Biochemist: The target is UDP-3-O-[3-hydroxymyristoyl] N-acetylglucosamine deacetylase from Planctomycetota, with this sequence: MSWVEASPPRFAGLSVEYELDYGAGPIGRQTLAIRVGPESYRTELAAARTFISLEDAGRLRSAGLALGVTFDELLVFDDRGPVGNTLRWPDECVRHKVLDLVGDLTLVGRPVHAHVRACRSGHRLNAALASRLVATSGRRASA

The starting design is an antibody Fv: VH: EVQLQQSGAELVRPGALVKLSCKASGFTFTDLVIHWVKQRPEQGLEWIGWIDPGNGETIYDPRFRGKASITADTSSNTAYLQLSSLTSEDAAVYYCATDYGYSPFSLDYWGQGTTLTVSA VL: DIQMTQSPSSLFASLGGKVTITCKASQDIRYFIAWFQHKPGKGPRLLIHYANKLNPGIPSRFSGSGSGRDYSFSISNLEPEDIATYYCLQGFDYATFGGGTKLEIK

Predicted structure:
């Protein structure tokens, strides 16, 4: 089940509590809580790479959607773990999901002062939350 | 290098007021929260509260409301813990700590502690 | 307010062995728990944050686990420098330290 919600700040400024759960397998269940600002974004999030399965990477290549990046910029996973790469953190996947969420929240157009909690969210849900935050002046919202 | 340098030991009388300081260096002061923690030998560690130096917001454990007041001075990168109406129960070592790694309530860096003695 | 019940209050263990310390919260704290080592004359040292995340520079023989109300902290391959008092801290609603666990090695 995927969801994202915002509530009043709990940990100063913008904070994110994220759960990524892919069940069994090498990504598995990963959780992260972090206070987000310019320094933490740079040190804890910015280097977290996007990830994709080996199967999905093959589908994109077959469809003519060349990944214009090397394995240095993309994590490709098979059933045993990352292929041709090592993780920068044990929890790099959930860090990337938080990076995506923080990036999508820039759609609000102003600093977000809230605690944001998410489970398996994607750009669509993240953008929906951003739209609701604009409509409610940054108060509690859910998507 | 991240450092929290605390003020020196205090000896005060019951009923008095004291202000302890915690000077931060090695990070942007307004990007992190500063926590205050009380340690008594038989009672272990007690969290007092925290301040966000960027906007002055504070949160206190309910047991310390009316006892503790946390402030910060961004021009000197210093957080303060003020304790009022001192009693023997306030005699303790007081630590400041911060969440440098940005994990909420991780308290990954600590000051050296300030010993407060309350004489009868 | 959230109560934290830390067990045991003291431990004796052998060098090279393994110990496990538990903390039980009075309500779900959603992984907002940290584990500290505290030695006399020094400030506490963060070992584990957010239930299972190893603080940088801490050896991997330290570990944390748990969810909901029930959390555990373990030290494997015990070394003499592990003699200390250990505390959990919940940070979900205000913050509450556990009562501490004194570890002796002998």
């Amino acid at each position: 089940m995927s969801w994202v919600e915002a509530s009043p700040p709990r940990f100063a400024g913008l904070s994110v509590e994220y759960e990524l759960d892919y069940g069994a397998g090498p990504i598995g269940r990963q959780t992260l809580a972090i206070r987000v600002g310019p320094e933490s974004y740079r040190t804890e999030l910015a280097a977290a790479r996007t990830f994709i399965s080996l199967e999905d990477a093959g589908r994109l290549r077959s469809a003519g959607l060349a990944l214009g990046v090397t394995f240095d910029e993309l994590l490709v996973f098979d059933d045993r773990g990352p292929v041709g790469n090592t993780l920068r953190w044990p929890d790099e996947c959930v860090r990337h999901k938080v990076l995506d969420l923080v990036g999508d929240l820039t759609l609000v157009g102003r600093p977000v002062h809230a605690h944001v909690r998410a489970c398996r969210s994607g750009h669509r849900l993240n953008a929906a939350l951003a739209s609701r935050l604009v409509a409610t002046s940054g108060r509690r919202a859910s998507a | 290098e991240v450092q929290l340098q605390q003020s020196g030991a205090e000896l005060v009388r019951p009923g008095a007021l004291v202000k302890l300081s915690c000077k931060a260096s090695g990070f942007t002061f307004t990007d992190l929260v500063i926590h205050w923690v009380k340690q008594r030998p038989e009672q272990g560690l007690e969290w007092i509260g925290w301040i966000d130096p960027g906007n002055g917001e504070t949160i206190y454990d309910p047991r310390f409301r009316g006892k503790a007041s946390i402030t910060a001075d961004t021009s000197s990168n210093t957080a303060y813990l003020q304790l009022s109406s001192l009693t023997s129960e306030d005699a303790a070592v007081y630590y400041c700590a911060t969440d440098y790694g940005y994990s909420p309530f991780s308290l990954d860096y600590w000051g050296q502690g300030t010993t407060l003695t309350v004489s009868a | 307010d959230i109560q934290m019940t830390q067990s045991p209050s003291s431990l004796f263990a052998s060098l090279g062995g393994k110990v496990t310390i538990t903390c039980k919260a009075s309500q779900d704290i959603r992984y907002f728990i940290a584990w500290f080592q505290h030695k006399p004359g020094k400030g506490p040292r963060l070992l584990i944050h957010y239930a299972n995340k190893l603080n940088p520079g801490i050896p991997s023989r330290f570990s944390g686990s748990g969810s909901g109300r029930d959390y555990s902290f373990s030290i494997s391959n015990l070394e003499p420098e592990d003699i200390a008092t250990y505390y959990c801290l919940q940070g979900f609603d205000y913050a509450t330290f556990g009562g501490g666990t004194k570890l002796e090695i002998k």

How does it sit on the target?

Structural biologist: The structures and all effects on binding are computed, not measured, and reflect how a structure prediction rates each interface. Numbering runs sequentially along each chain. VH W50, P104 and F105 gather with VL F32 around target F11, while VH Y102 pairs its backbone with that of target R35. VL Y50 lies along the target strand from T31 to A33, and salt bridges join VL R30 to target E17 and VL K53 to target D91.

Biochemist: What does VL K53R do?

Structural biologist: Besides pairing with target D91, this CDR-L2 lysine rests against target L32 and hydrogen bonds to the backbone of target T31. With arginine, predicted binding is greatly reduced, so the starting design remains the incumbent, the best so far. The variant cannot be placed reliably. Since the charge is preserved, the bulkier tip may be the problem.

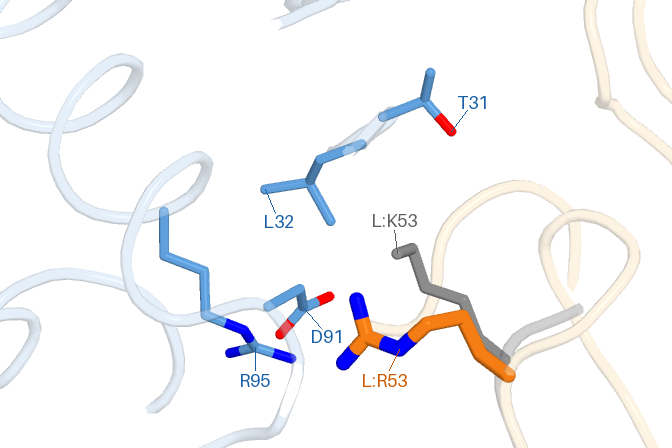
VL K53R laid onto the earlier pose near target T31, L32, D91 and R95, with the old side chain gray, the new one orange and the target's residues blue. Throughout, dashed lines are the polar contacts of just the one model drawn; the text counts only contacts that most of the models share.

Biochemist: And VH V33Q with VL Y50F?

Structural biologist: VH V33, in CDR-H1, only grazes target A12 and R35, while VL Y50, in CDR-L2, covers target T31, L32 and A33. The modelled interface deteriorates sharply, leaving no dependable contacts to inspect. Either the polar glutamine or the missing hydroxyl could be responsible.

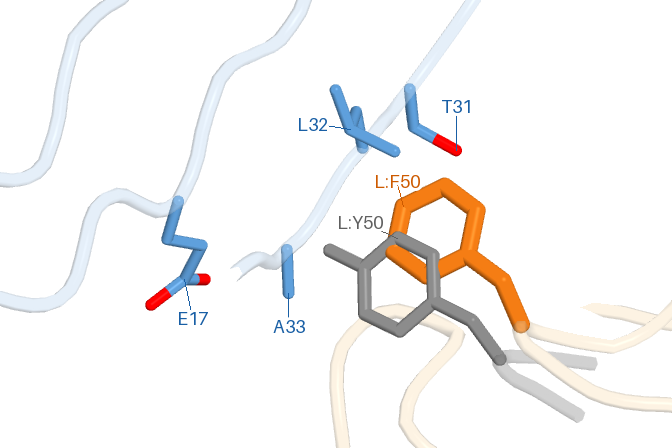
VL Y50F laid onto the earlier pose beside target E17, T31, L32 and A33.

Biochemist: What about VH D52Y?

Structural biologist: This CDR-H2 aspartate sits against A12 in a target loop. Predicted affinity rises, and the design becomes the incumbent. Tyrosine touches the same alanine, so no new partner explains the gain. An aromatic ring probably suits that nonpolar surface better than a carboxylate, which prefers water.

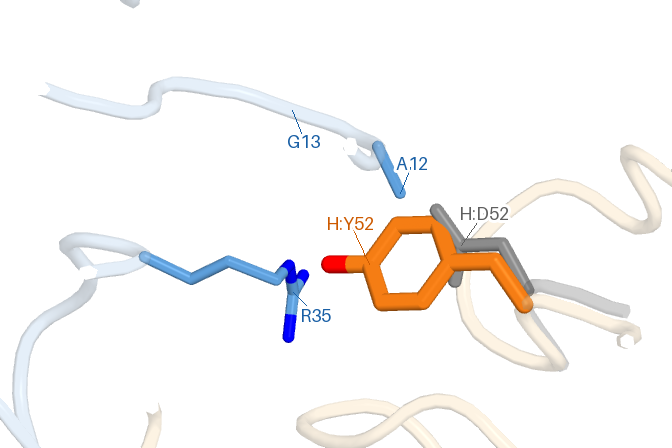
VH D52Y with target A12, G13 and R35.

Biochemist: From there, how does VH Y52L with VH P104N fare?

Structural biologist: The tyrosine contacts target A12, and the CDR-H3 proline nestles against target F11, A33 and I34. The pair is strongly disfavored by the calculation, and its binding position is uncertain. Asparagine brings a polar group to a hydrophobic patch and may loosen the loop, but losing the aromatic ring could also matter.

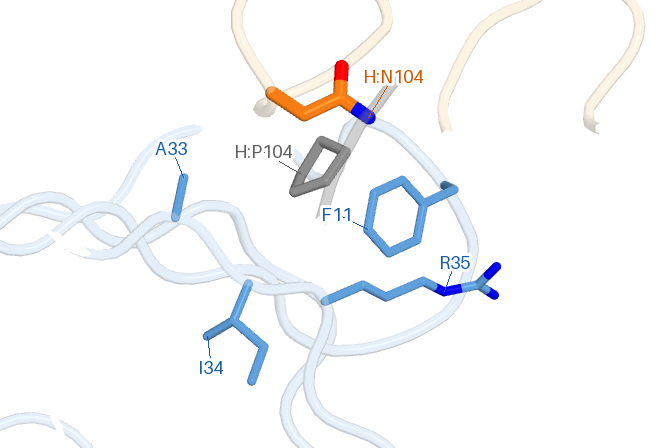
VH P104N with target F11, A33, I34 and R35.

Biochemist: What happens with VH P104I and VL R30E?

Structural biologist: The proline occupies that same patch. VL R30, in CDR-L1, pairs with target E17 and leans on target R117, close to the like charges of both R117 and target R10. Predicted affinity falls steeply, and no clear arrangement emerges. Glutamate may repel target E17, while isoleucine, though hydrophobic, cannot constrain the backbone as proline does. Their effects cannot be separated here.

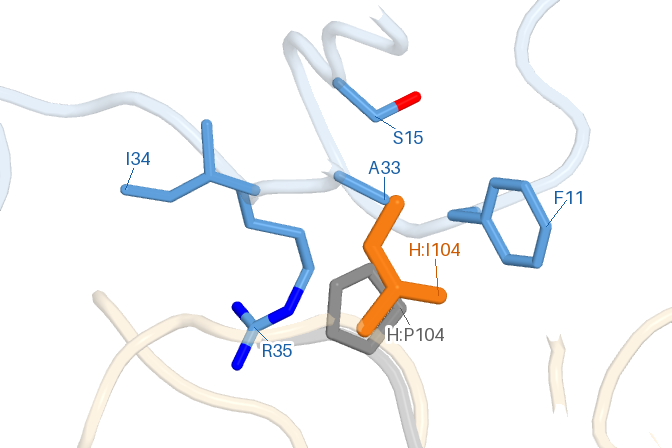
VH P104I with target F11, S15, A33, I34 and R35.

Biochemist: And VL F92R?

Structural biologist: This CDR-L3 phenylalanine lies against target R10 and also makes a backbone hydrogen bond to it. The mutation is predicted to impair binding severely. The new contacts are uncertain, but repulsion between two arginines, along with the lost ring packing, is a plausible cause.

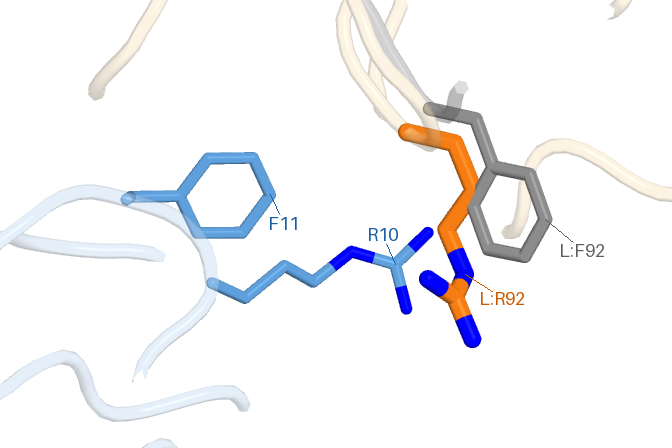
VL F92R laid onto the earlier pose beside target R10 and F11.

Biochemist: What comes of VH D99E with VL A95G?

Structural biologist: Neither the CDR-H3 aspartate nor the CDR-L3 alanine touches the target consistently. The modelled interface improves, so both mutations join VH D52Y in the incumbent. VH E99 now forms a salt bridge with target R35, presumably because the extra methylene gives it the reach. VL G95 still has no lasting contact. The bridge is the likelier explanation, although glycine could contribute by altering its loop.

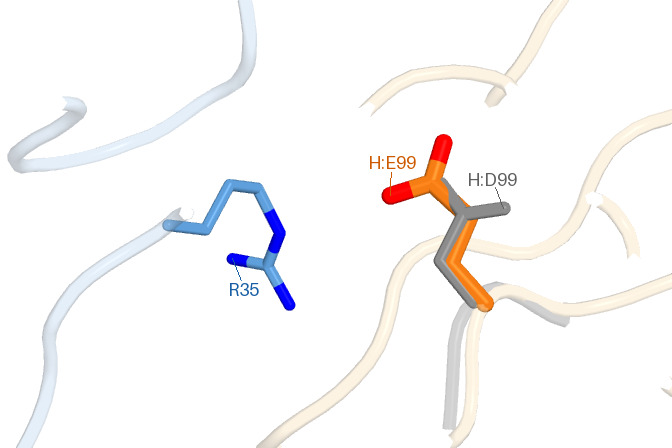
VH D99E with target R35.

Biochemist: How about VH D31S?

Structural biologist: This CDR-H1 aspartate makes a backbone hydrogen bond to target R35. Predicted binding is essentially unchanged, and the incumbent stays. Serine keeps that bond and adds one to target E39. The addition may earn little because it replaces bonds to water.

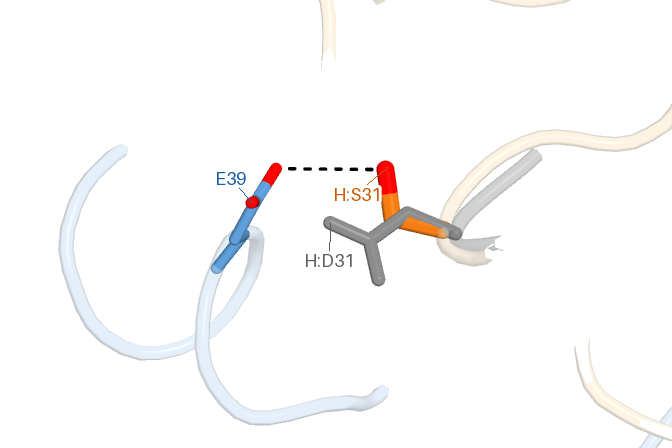
VH D31S with target E39.

Biochemist: And VL Y31N together with VL F32I?

Structural biologist: Both are in CDR-L1. The tyrosine rests on target R29 and hydrogen bonds to it, and the phenylalanine meets target F11, E17 and A33. Predicted binding is much reduced, with no trustworthy placement of the antibody. Isoleucine may fail to fill the space of the flat ring, though this design alone cannot apportion the loss.

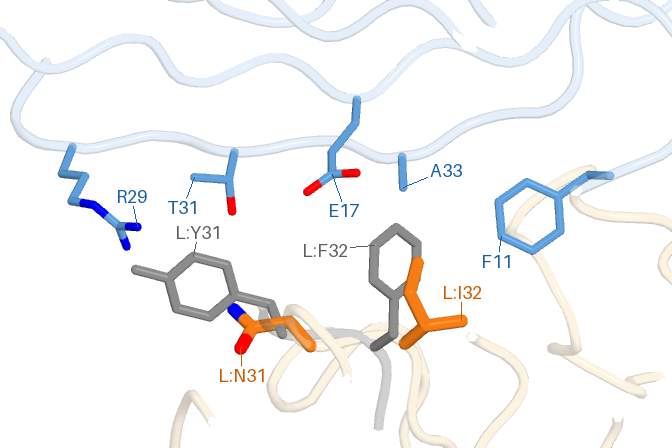
VL F32I and VL Y31N with target F11, E17, R29, T31 and A33.

Biochemist: What does VL K53I give?

Structural biologist: The lysine still engages target T31, L32 and D91. Isoleucine is heavily disfavored by the calculation, and the complex is poorly defined. Its side chain can supply neither the salt bridge nor the hydrogen bond. Taken with the arginine result, this suggests that the site needs both lysine's charge and its slender shape.

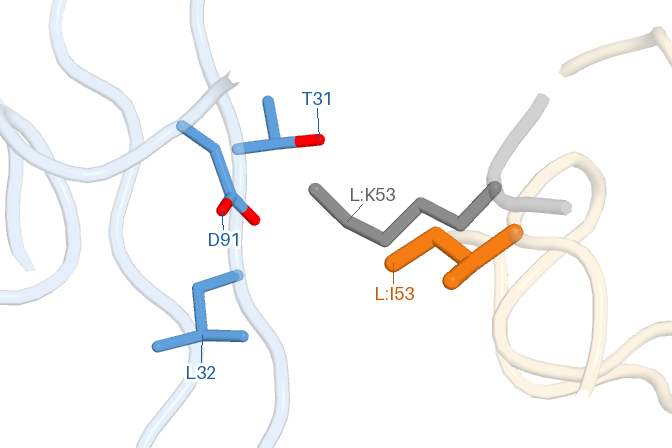
VL K53I with target T31, L32 and D91.

Biochemist: What about VL Y31F?

Structural biologist: The tyrosine offers target R29 both a packing surface and a hydrogen bond. Predicted affinity holds about level, so the incumbent is retained. Phenylalanine loses the bond and only brushes target R29 and T31, which suggests that the tyrosine's contacts contribute little.

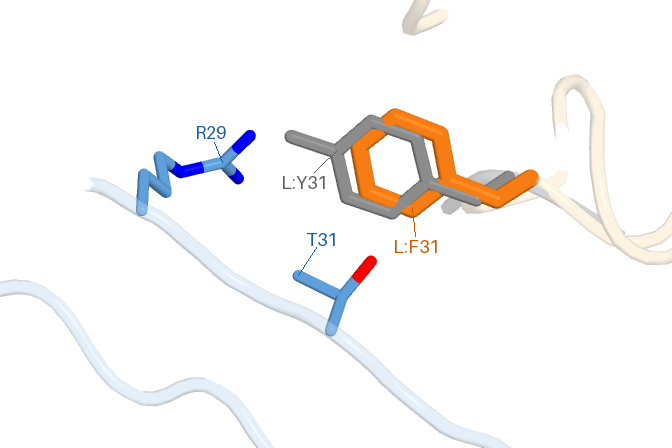
VL Y31F with target R29 and T31.

Biochemist: How does VH D31K with VL Y50W turn out?

Structural biologist: The aspartate has its backbone bond to target R35, and the tyrosine spans target T31 to A33. The modelled interface deteriorates greatly, and the contacts cannot be read with confidence. Tryptophan may be too large against the strand, or lysine may repel target R35. Both designs that alter VL Y50 carry a second mutation, so its importance remains an inference.

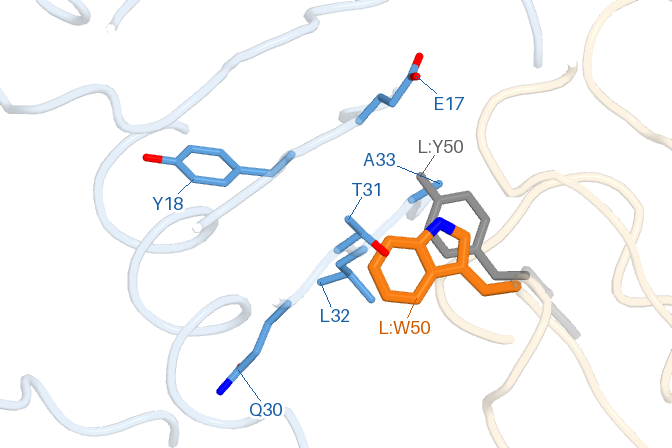
VL Y50W laid onto the earlier pose among target E17, Y18, Q30, T31, L32 and A33.

Biochemist: And VH Y52M with VH S103G?

Structural biologist: The tyrosine sits on target A12, while the CDR-H3 serine just skims target A33. Together the mutations are predicted to impair binding markedly, and no reliable docking geometry appears. Methionine, like leucine, lacks a flat aromatic face, and glycine could make the loop too flexible. Either might account for the drop.

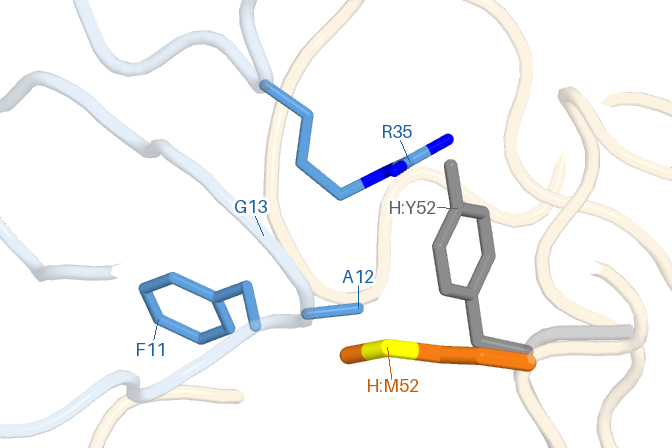
VH Y52M laid onto the earlier pose near target F11, A12, G13 and R35.

Biochemist: What happens with VH N55T and VL Y31H?

Structural biologist: The CDR-H2 asparagine has only a glancing contact with target H113, and the tyrosine lies against target R29, hydrogen bonded to it. Predicted binding is about the same, so neither mutation is kept. Threonine has no persistent target contact, and histidine only grazes target R29 and T31. Both positions appear peripheral, which points toward VL F32I as the trouble in the earlier pair, although VL Y31N is never tested alone.

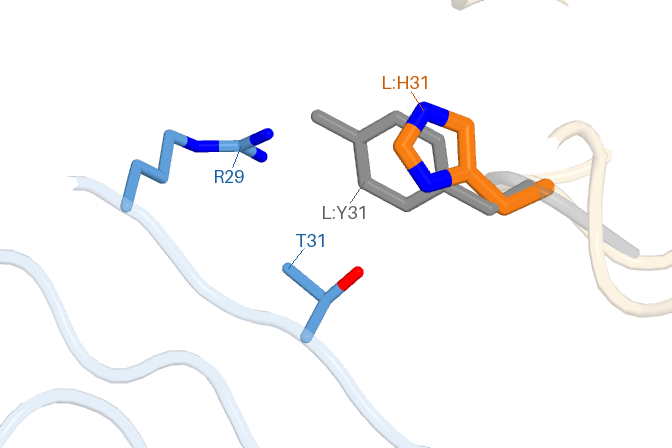
VL Y31H with target R29 and T31.

Biochemist: Which design comes out best overall?

Structural biologist: The one carrying VH D52Y, VH D99E and VL A95G, whose predicted binding is greatly improved over the start and whose interface is modelled with confidence. Its sequence is: VH: EVQLQQSGAELVRPGALVKLSCKASGFTFTDLVIHWVKQRPEQGLEWIGWIYPGNGETIYDPRFRGKASITADTSSNTAYLQLSSLTSEDAAVYYCATEYGYSPFSLDYWGQGTTLTVSA VL: DIQMTQSPSSLFASLGGKVTITCKASQDIRYFIAWFQHKPGKGPRLLIHYANKLNPGIPSRFSGSGSGRDYSFSISNLEPEDIATYYCLQGFDYGTFGGGTKLEIK

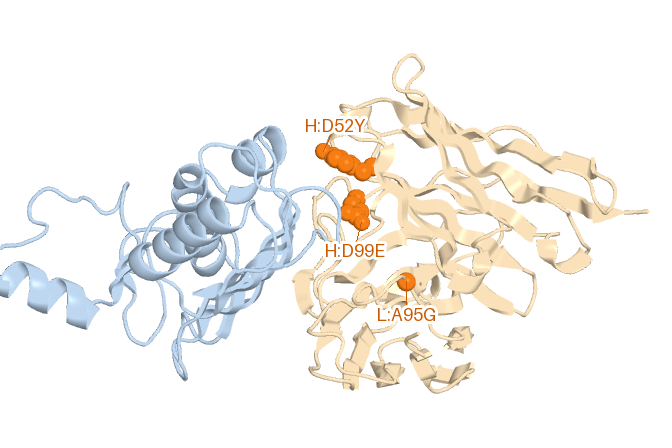
The whole final complex, with the target pale blue, the binder pale orange and the side chains that differ from the start as orange spheres.

Biochemist: So what does this target want from a binder?

Structural biologist: The predictions favor rings over the nonpolar surface of target F11, A12, A33 and I34. VH W50, Y52, P104 and F105 and VL F32 and Y50 supply them, though only the advantage of tyrosine over aspartate at VH 52 is shown in isolation. Around that core, they favor lysine at VL 53 for target D91, phenylalanine at VL 92 against target R10, and probably glutamate at VH 99 to reach target R35. The best design also keeps VL R30 paired with target E17 and the backbone of VH Y102 bonded to target R35.

There is some latitude at the edges, where serine at VH 31, threonine at VH 55 and phenylalanine or histidine at VL 31 are tolerated without predicted gain. The calculations argue against arginine or isoleucine at VL 53 and arginine at VL 92. Less directly, because the mutations come in pairs, they also argue against reversing the charge of VL R30 or replacing VH Y52, VH P104, VL F32 or VL Y50.